# Designing a minibinder against a PadR protein

The target is Transcription regulator PadR N-terminal domain-containing protein.

Target sequence: MNETFVTNWKSQVKKGTLTFIILNVLKNNEYYGYELIEQIRKHTEIEIAEGTLYPLMNRLKTEELVDSKWVEQETGIPRKYYSLTKAGIETLSQMNIYWENLEKSIKKIIQ

Starting binder sequence: MKKLSRKEKERIRKRLREILRILKALIKEVEENASGENAEEAKEIKPRLFDIRAMVDDILEEL

Structure prediction before any mutation:
Amino acid sequence: MNETFVTNWKSQVKKGTLTFIILNVLKNNEYYGYELIEQIRKHTEIEIAEGTLYPLMNRLKTEELVDSKWVEQETGIPRKYYSLTKAGIETLSQMNIYWENLEKSIKKIIQ
Amino acid sequence: MKKLSRKEKERIRKRLREILRILKALIKEVEENASGENAEEAKEIKPRLFDIRAMVDDILEEL
């Protein structure tokens, strides 16, 4: 069994699906960066460093798929929450359709 | 109101990126030293370090 090949393959799958996972997590709620990392870890086995997350979130904002807002906390330190834009919701819908078709196609091959 | 020069912005960006490197190291240190009773304190500190990280990133985006 080639463990190195499997490890590298898993890494590529995680990298290629991370944006899709983030947008789906944001579909139902607003989250700040720490919560977003924790939500992804909770539902998947993907660990994300903050150094990966924040540049990606900035890119998604540039693509107009995600928006952010500062929310005051009782501590006086504001917290930055992310949410999907209307364009982000519509884009994610198309991504989900593609993903479902891919999954069905791959399942036929695996059978 | 006077605007920052291109050179002044570059110096500020450089220092902000150093702060990001420090924050990365602090988050790692908190995670590595969290055990037993320290795990509770780590759970309180990490979200605050993430709030600081978001503020630094926001300034970098504006520059």

All structures and binding outcomes here are computed predictions, not measurements.

## The middle of helix 2 and its surroundings

The binder's D51 forms a salt bridge with target R79 and a hydrogen bond with target Q73. What does D51->T do?

This mutant is predicted to bind worse than the starting design, which remains the baseline, the best design so far on which each mutant is built. T51 touches target W70 and I77 and hydrogen-bonds to the P78 backbone, but these contacts apparently cannot replace the carboxylate's.

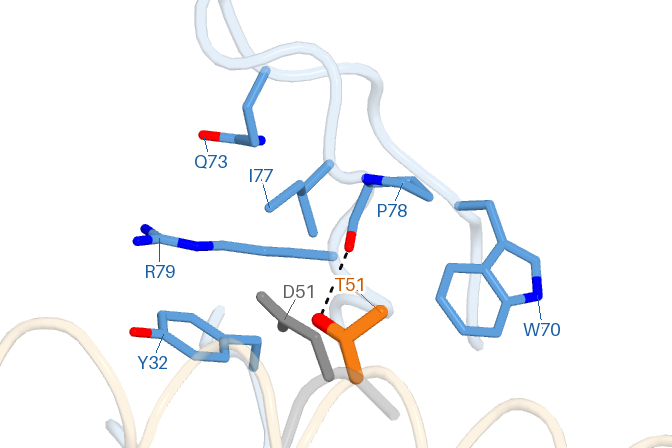
D51->T is shown with the old side chain in gray, the new one in orange and target residues, including W70, Q73 and R79, in blue. Dashes in these pictures mark polar contacts in a single prediction; the text follows the consensus of the predictions, so the two can differ.

Binder P47 rests against target Y32 and Y34, A54 against target Y54 and K80, and E61 hydrogen-bonds to target N58. How do P47->V, A54->S and E61->N fare together?

Predicted affinity decreases. The mutant cannot be placed reliably on the target, so no contacts reveal which mutation is responsible.

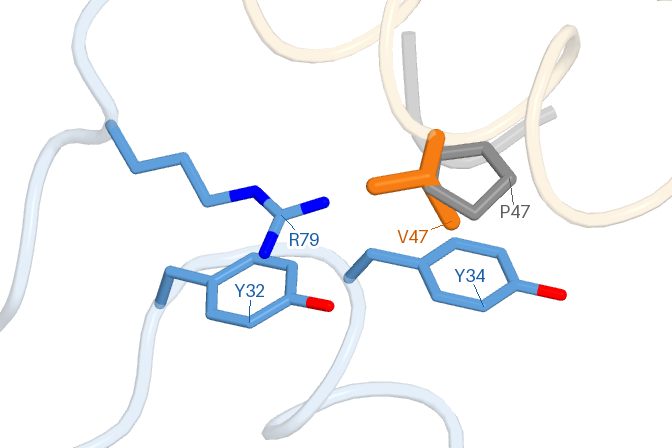
P47->V is shown beside target Y32, Y34 and R79.

Binder A25, on helix 1, has no lasting contact with the target. Does A25->E matter?

Predicted binding stays about the same, and the mutation is not kept. The glutamate finds no steady partner either, which probably explains the indifference.

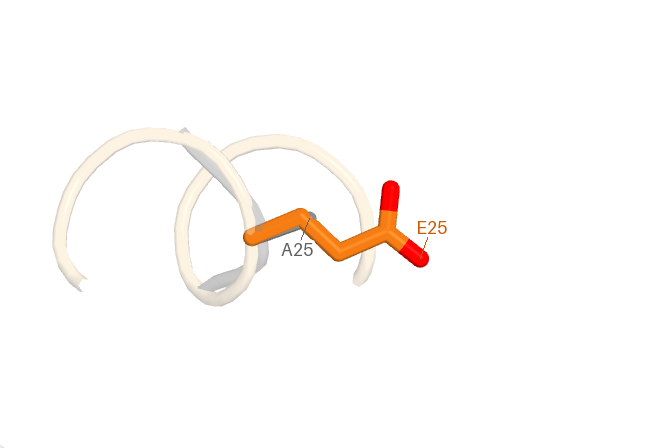
A25->E is shown with no target residue near enough to draw.

Binder F50 sits among target Y34, I37, E50 and Y54, with a backbone hydrogen bond to Y54. What follows from F50->L?

The mutant is predicted to bind far worse, and its position on the target becomes uncertain. Leucine is hydrophobic too, but probably cannot fill this site as a broad aromatic ring does.

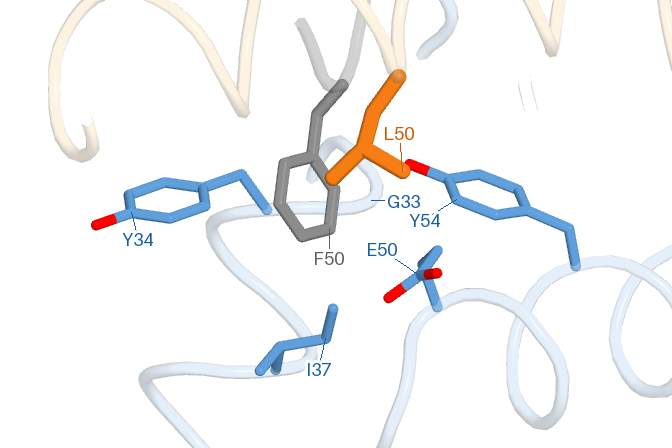
F50->L is shown among target Y34, I37, E50 and Y54.

What happens when P47->A replaces the binder proline lying against target Y32 and Y34?

Predicted affinity is essentially unchanged, so the baseline stands. A47 still touches target Y34 but not Y32, suggesting that the proline ring is dispensable. Elsewhere, binder A54 reaches target W70, D51 loses its bond to target Q73, and R48 approaches the like-charged target R79.

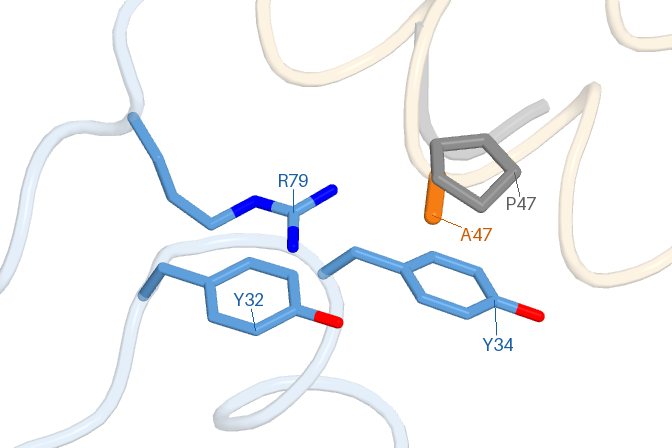
P47->A is shown near target Y32, Y34 and R79.

Binder P47 and F50 both touch target Y34, while D51 pairs with target R79. What comes of combining P47->D, F50->S and D51->T?

Predicted affinity decreases sharply, and no dependable arrangement emerges. Losing both the ring and the salt bridge is a plausible cause, given the single mutants at 50 and 51.

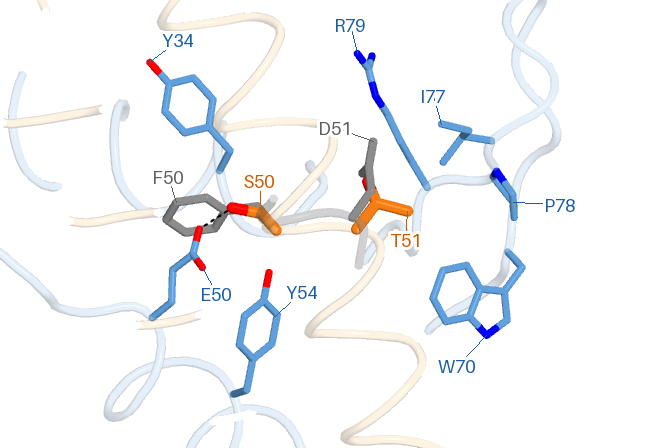
F50->S and D51->T are shown with target residues including Y34, Y54, W70 and R79.

Binder I27 touches target E50, D57 touches target Y54, and F50 touches both. How does a mutant with I27->K, F50->Y and D57->E compare?

It is predicted to bind worse, leaving the starting design as the baseline. There is no trustworthy model of its contacts. The added hydroxyl may fit poorly at 50, but either other mutation could be responsible.

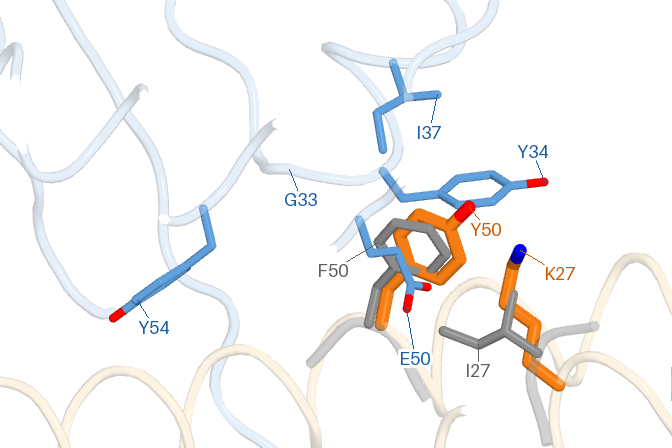
F50->Y and I27->K are shown with target Y34, I37, E50 and Y54.

## Around the target's E50 and Y54

Binder K24 only grazes target E50, and P47 lies against target Y32 and Y34. Binder R53 contacts target Y54 and forms a salt bridge with E50. What do K24->R, P47->A and R53->Y bring?

This mutant is predicted to bind far better and becomes the baseline. Y53 lies against target E50 and Y54, R24 against E50, and A47 against Y34. Binder K43 now reaches target Y34 and D57 hydrogen-bonds to target N58, while F50 loses its backbone bond. Since P47->A alone changes little, the gain probably comes from the aromatic surface at 53, the arginine at 24, or both.

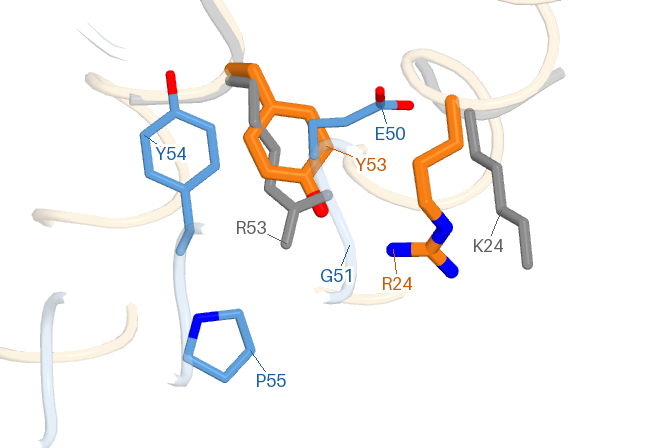
R53->Y and K24->R are shown with target E50, G51, Y54 and P55.

With binder Y53 now resting on target E50 and Y54, what is the effect of Y53->L?

A large decrease in predicted affinity follows. L53 touches the same residues, so the list of partners does not explain it. Tyrosine's flat ring or its hydroxyl presumably provides a fit that leucine lacks.

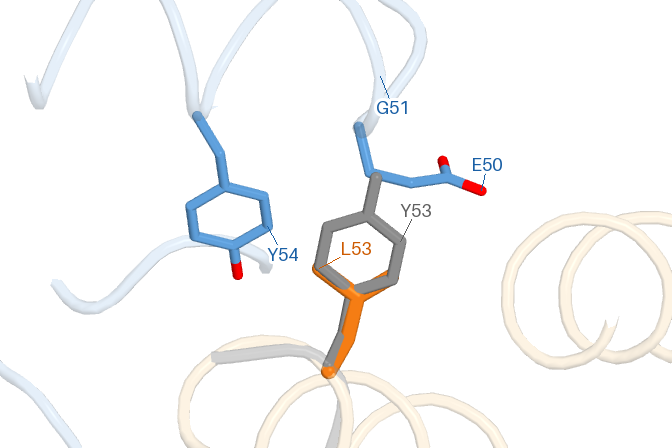
Y53->L is shown beside target E50, G51 and Y54.

Binder K28 makes no steady target contact. What does K28->R change?

Predicted affinity increases, and R28 joins the baseline. It forms a salt bridge with target E50, although binder D51 packs less closely against target R79. The charge is unchanged, so arginine's reach and broad guanidinium group probably make the difference.

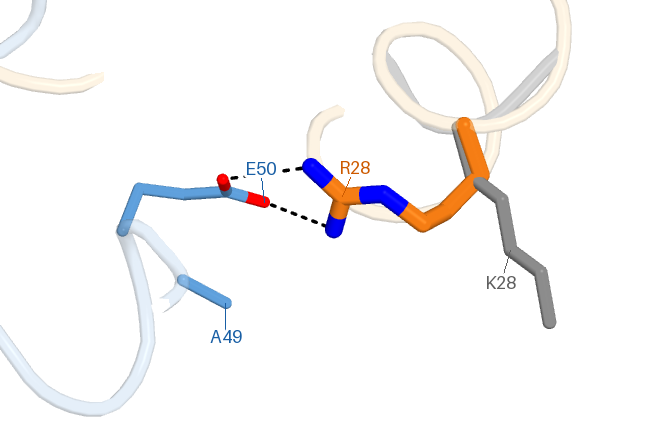
K28->R is shown near target A49 and E50.

Binder I27 touches target E50, K43 touches target Y34, and Y53 touches target E50 and Y54. Where do I27->V, K43->L and Y53->F lead?

The mutant is predicted to bind far worse and is set aside. All three positions keep their partners, and F53 adds target G51. Among other shifts, binder F50 loses contact with target G33, and E61 its hydrogen bond to target N58. The tyrosine hydroxyl may matter, as would also fit Y53->L, but this mutant does not isolate it.

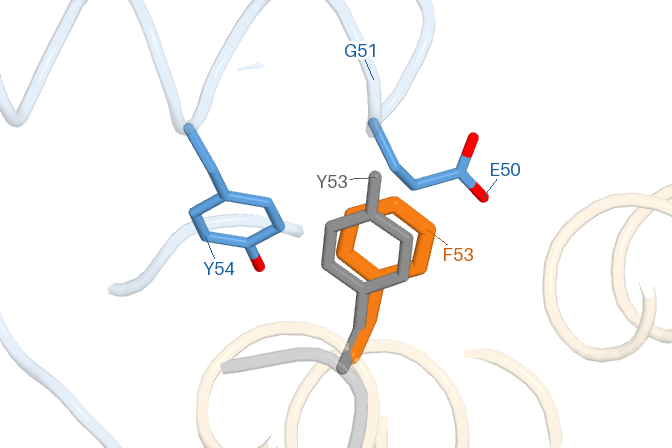
Y53->F is shown with target E50, G51 and Y54.

## The end of helix 2 and position 24 on helix 1

Binder R24 leans on target E50, while D57 and E61 hydrogen-bond to target N58. How do R24->S, D57->F and E61->Q turn out?

The result is predicted to bind better, and all three mutations enter the baseline. S24 hydrogen-bonds to target E50, Q61 retains the bond to target N58, and F57 spreads across target Y54, P55 and N58. Binder A54 loses its packing against target K80, as does D58 against target W70. The new ring may bury more surface, though its share of the gain is unknown.

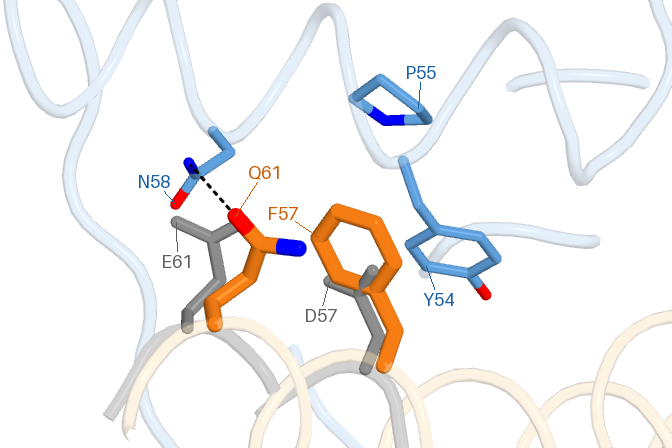
D57->F and E61->Q are shown beside target Y54, P55 and N58.

Binder A47 touches target Y34, and Q61 hydrogen-bonds to target N58. Binder D58 has a hydrogen bond to target W70 and a salt bridge with K80. What about A47->K, D58->N and Q61->M?

Predicted affinity holds roughly level, and the baseline is retained. K47 touches target Y34, M61 touches target N58, and N58 of the binder contacts target W70 and hydrogen-bonds to K80. Binder R48 loses a contact with target I77. A neutral hydrogen bond may substitute for the salt bridge, unless opposing effects cancel.

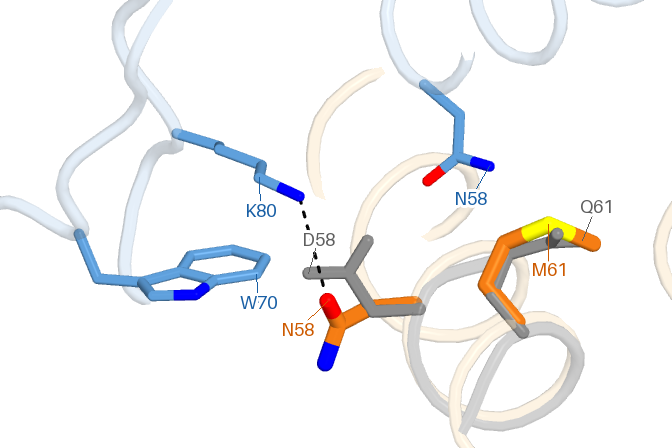
D58->N and Q61->M are shown with target N58, W70 and K80.

Binder S24 hydrogen-bonds to target E50. What happens when S24->R restores the arginine?

Predicted affinity decreases, so serine stays. R24 touches target E50 without that bond, and binder R48 again loses target I77. In this baseline, a small hydrogen-bond donor seems to suit the site better than a long, positive side chain.

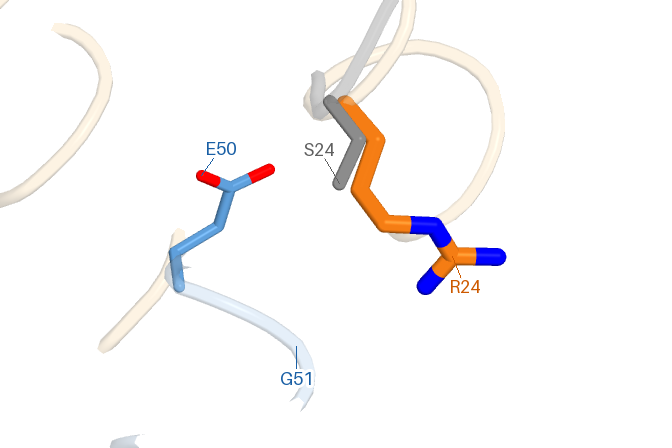
S24->R is shown near target E50 and G51.

## Along the target's strands

Binder D58 bonds to target W70 and K80. What does the charge reversal D58->K do?

The mutant is predicted to bind worse. K58 touches target W70 but makes neither bond, and binder R48 loses target I77. Placing a positive charge near target K80 probably adds repulsion.

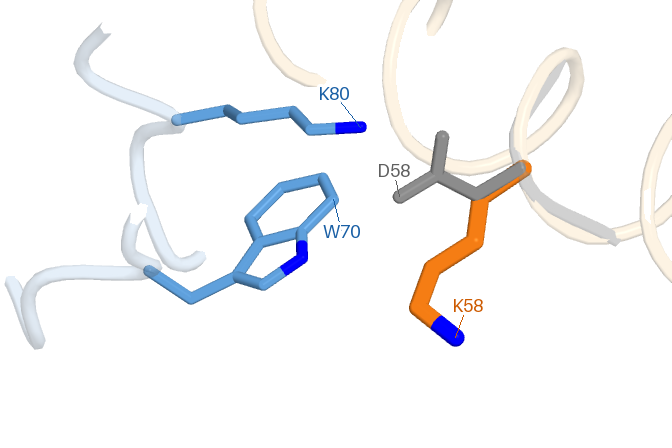
D58->K is shown beside target W70 and K80.

Binder S24 bonds to target E50, D51 to target Q73 and R79, and D58 to target W70 and K80. How do S24->E, D51->N and D58->I fare?

Predicted affinity falls steeply, and the binder has no reliable placement. Removing both carboxylates that pair with target R79 and K80 could contribute, as could putting an acid beside target E50.

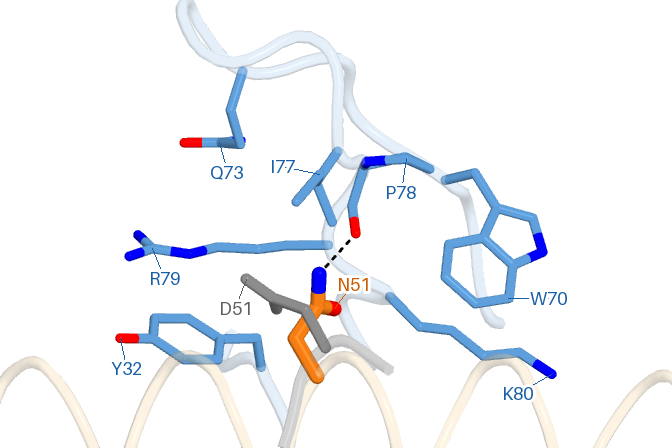
D51->N is shown among target residues including W70, Q73, R79 and K80.

Binder M55 nestles against target W70 and P78. Does M55->L make a difference?

Predicted binding is much the same, and the baseline keeps methionine. L55 touches the same residues, though binder R48 loses target I77. Either hydrophobic side chain appears adequate.

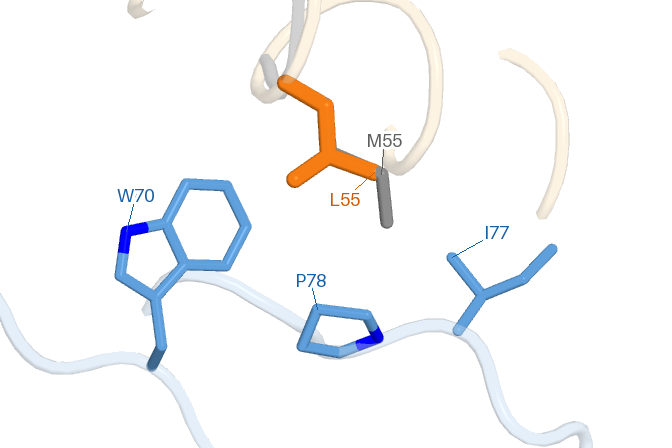
M55->L is shown with target W70, I77 and P78.

## The whole interface

The best design carries K24->S, K28->R, P47->A, R53->Y, D57->F and E61->Q. Its interface is modelled with confidence, and it is predicted to bind far better than the starting design.

Final binder sequence: MKKLSRKEKERIRKRLREILRILSALIREVEENASGENAEEAKEIKARLFDIYAMVFDILQEL

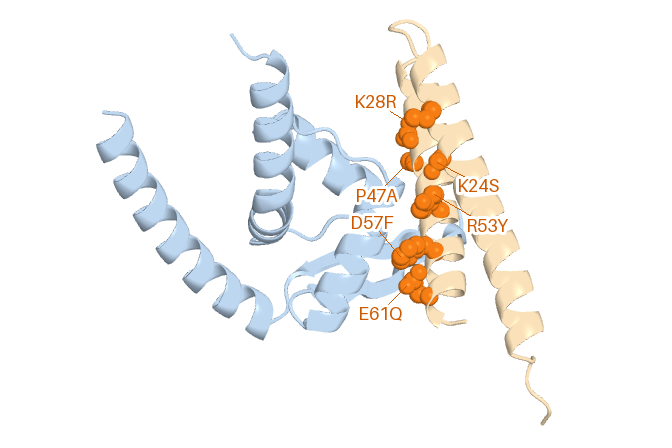
The final complex is shown with the target in pale blue, the binder in pale orange and side chains that differ from the start as orange spheres.

The predictions favor an aromatic face on binder helix 2, gathered around target Y54. Single mutants support phenylalanine at 50 and tyrosine at 53, while F57 has support only in combination. On helix 1, they favor serine at 24 and arginine at 28 as partners for target E50.

Toward the target's strands, they favor aspartate at binder 51 facing R79, aspartate or possibly asparagine at 58 facing K80, and methionine or leucine at 55. Binder positions 25 and 47 appear more permissive. The changes to avoid, on these predictions, are leucine at 50 or 53, threonine in place of the acid at 51, and lysine at 58.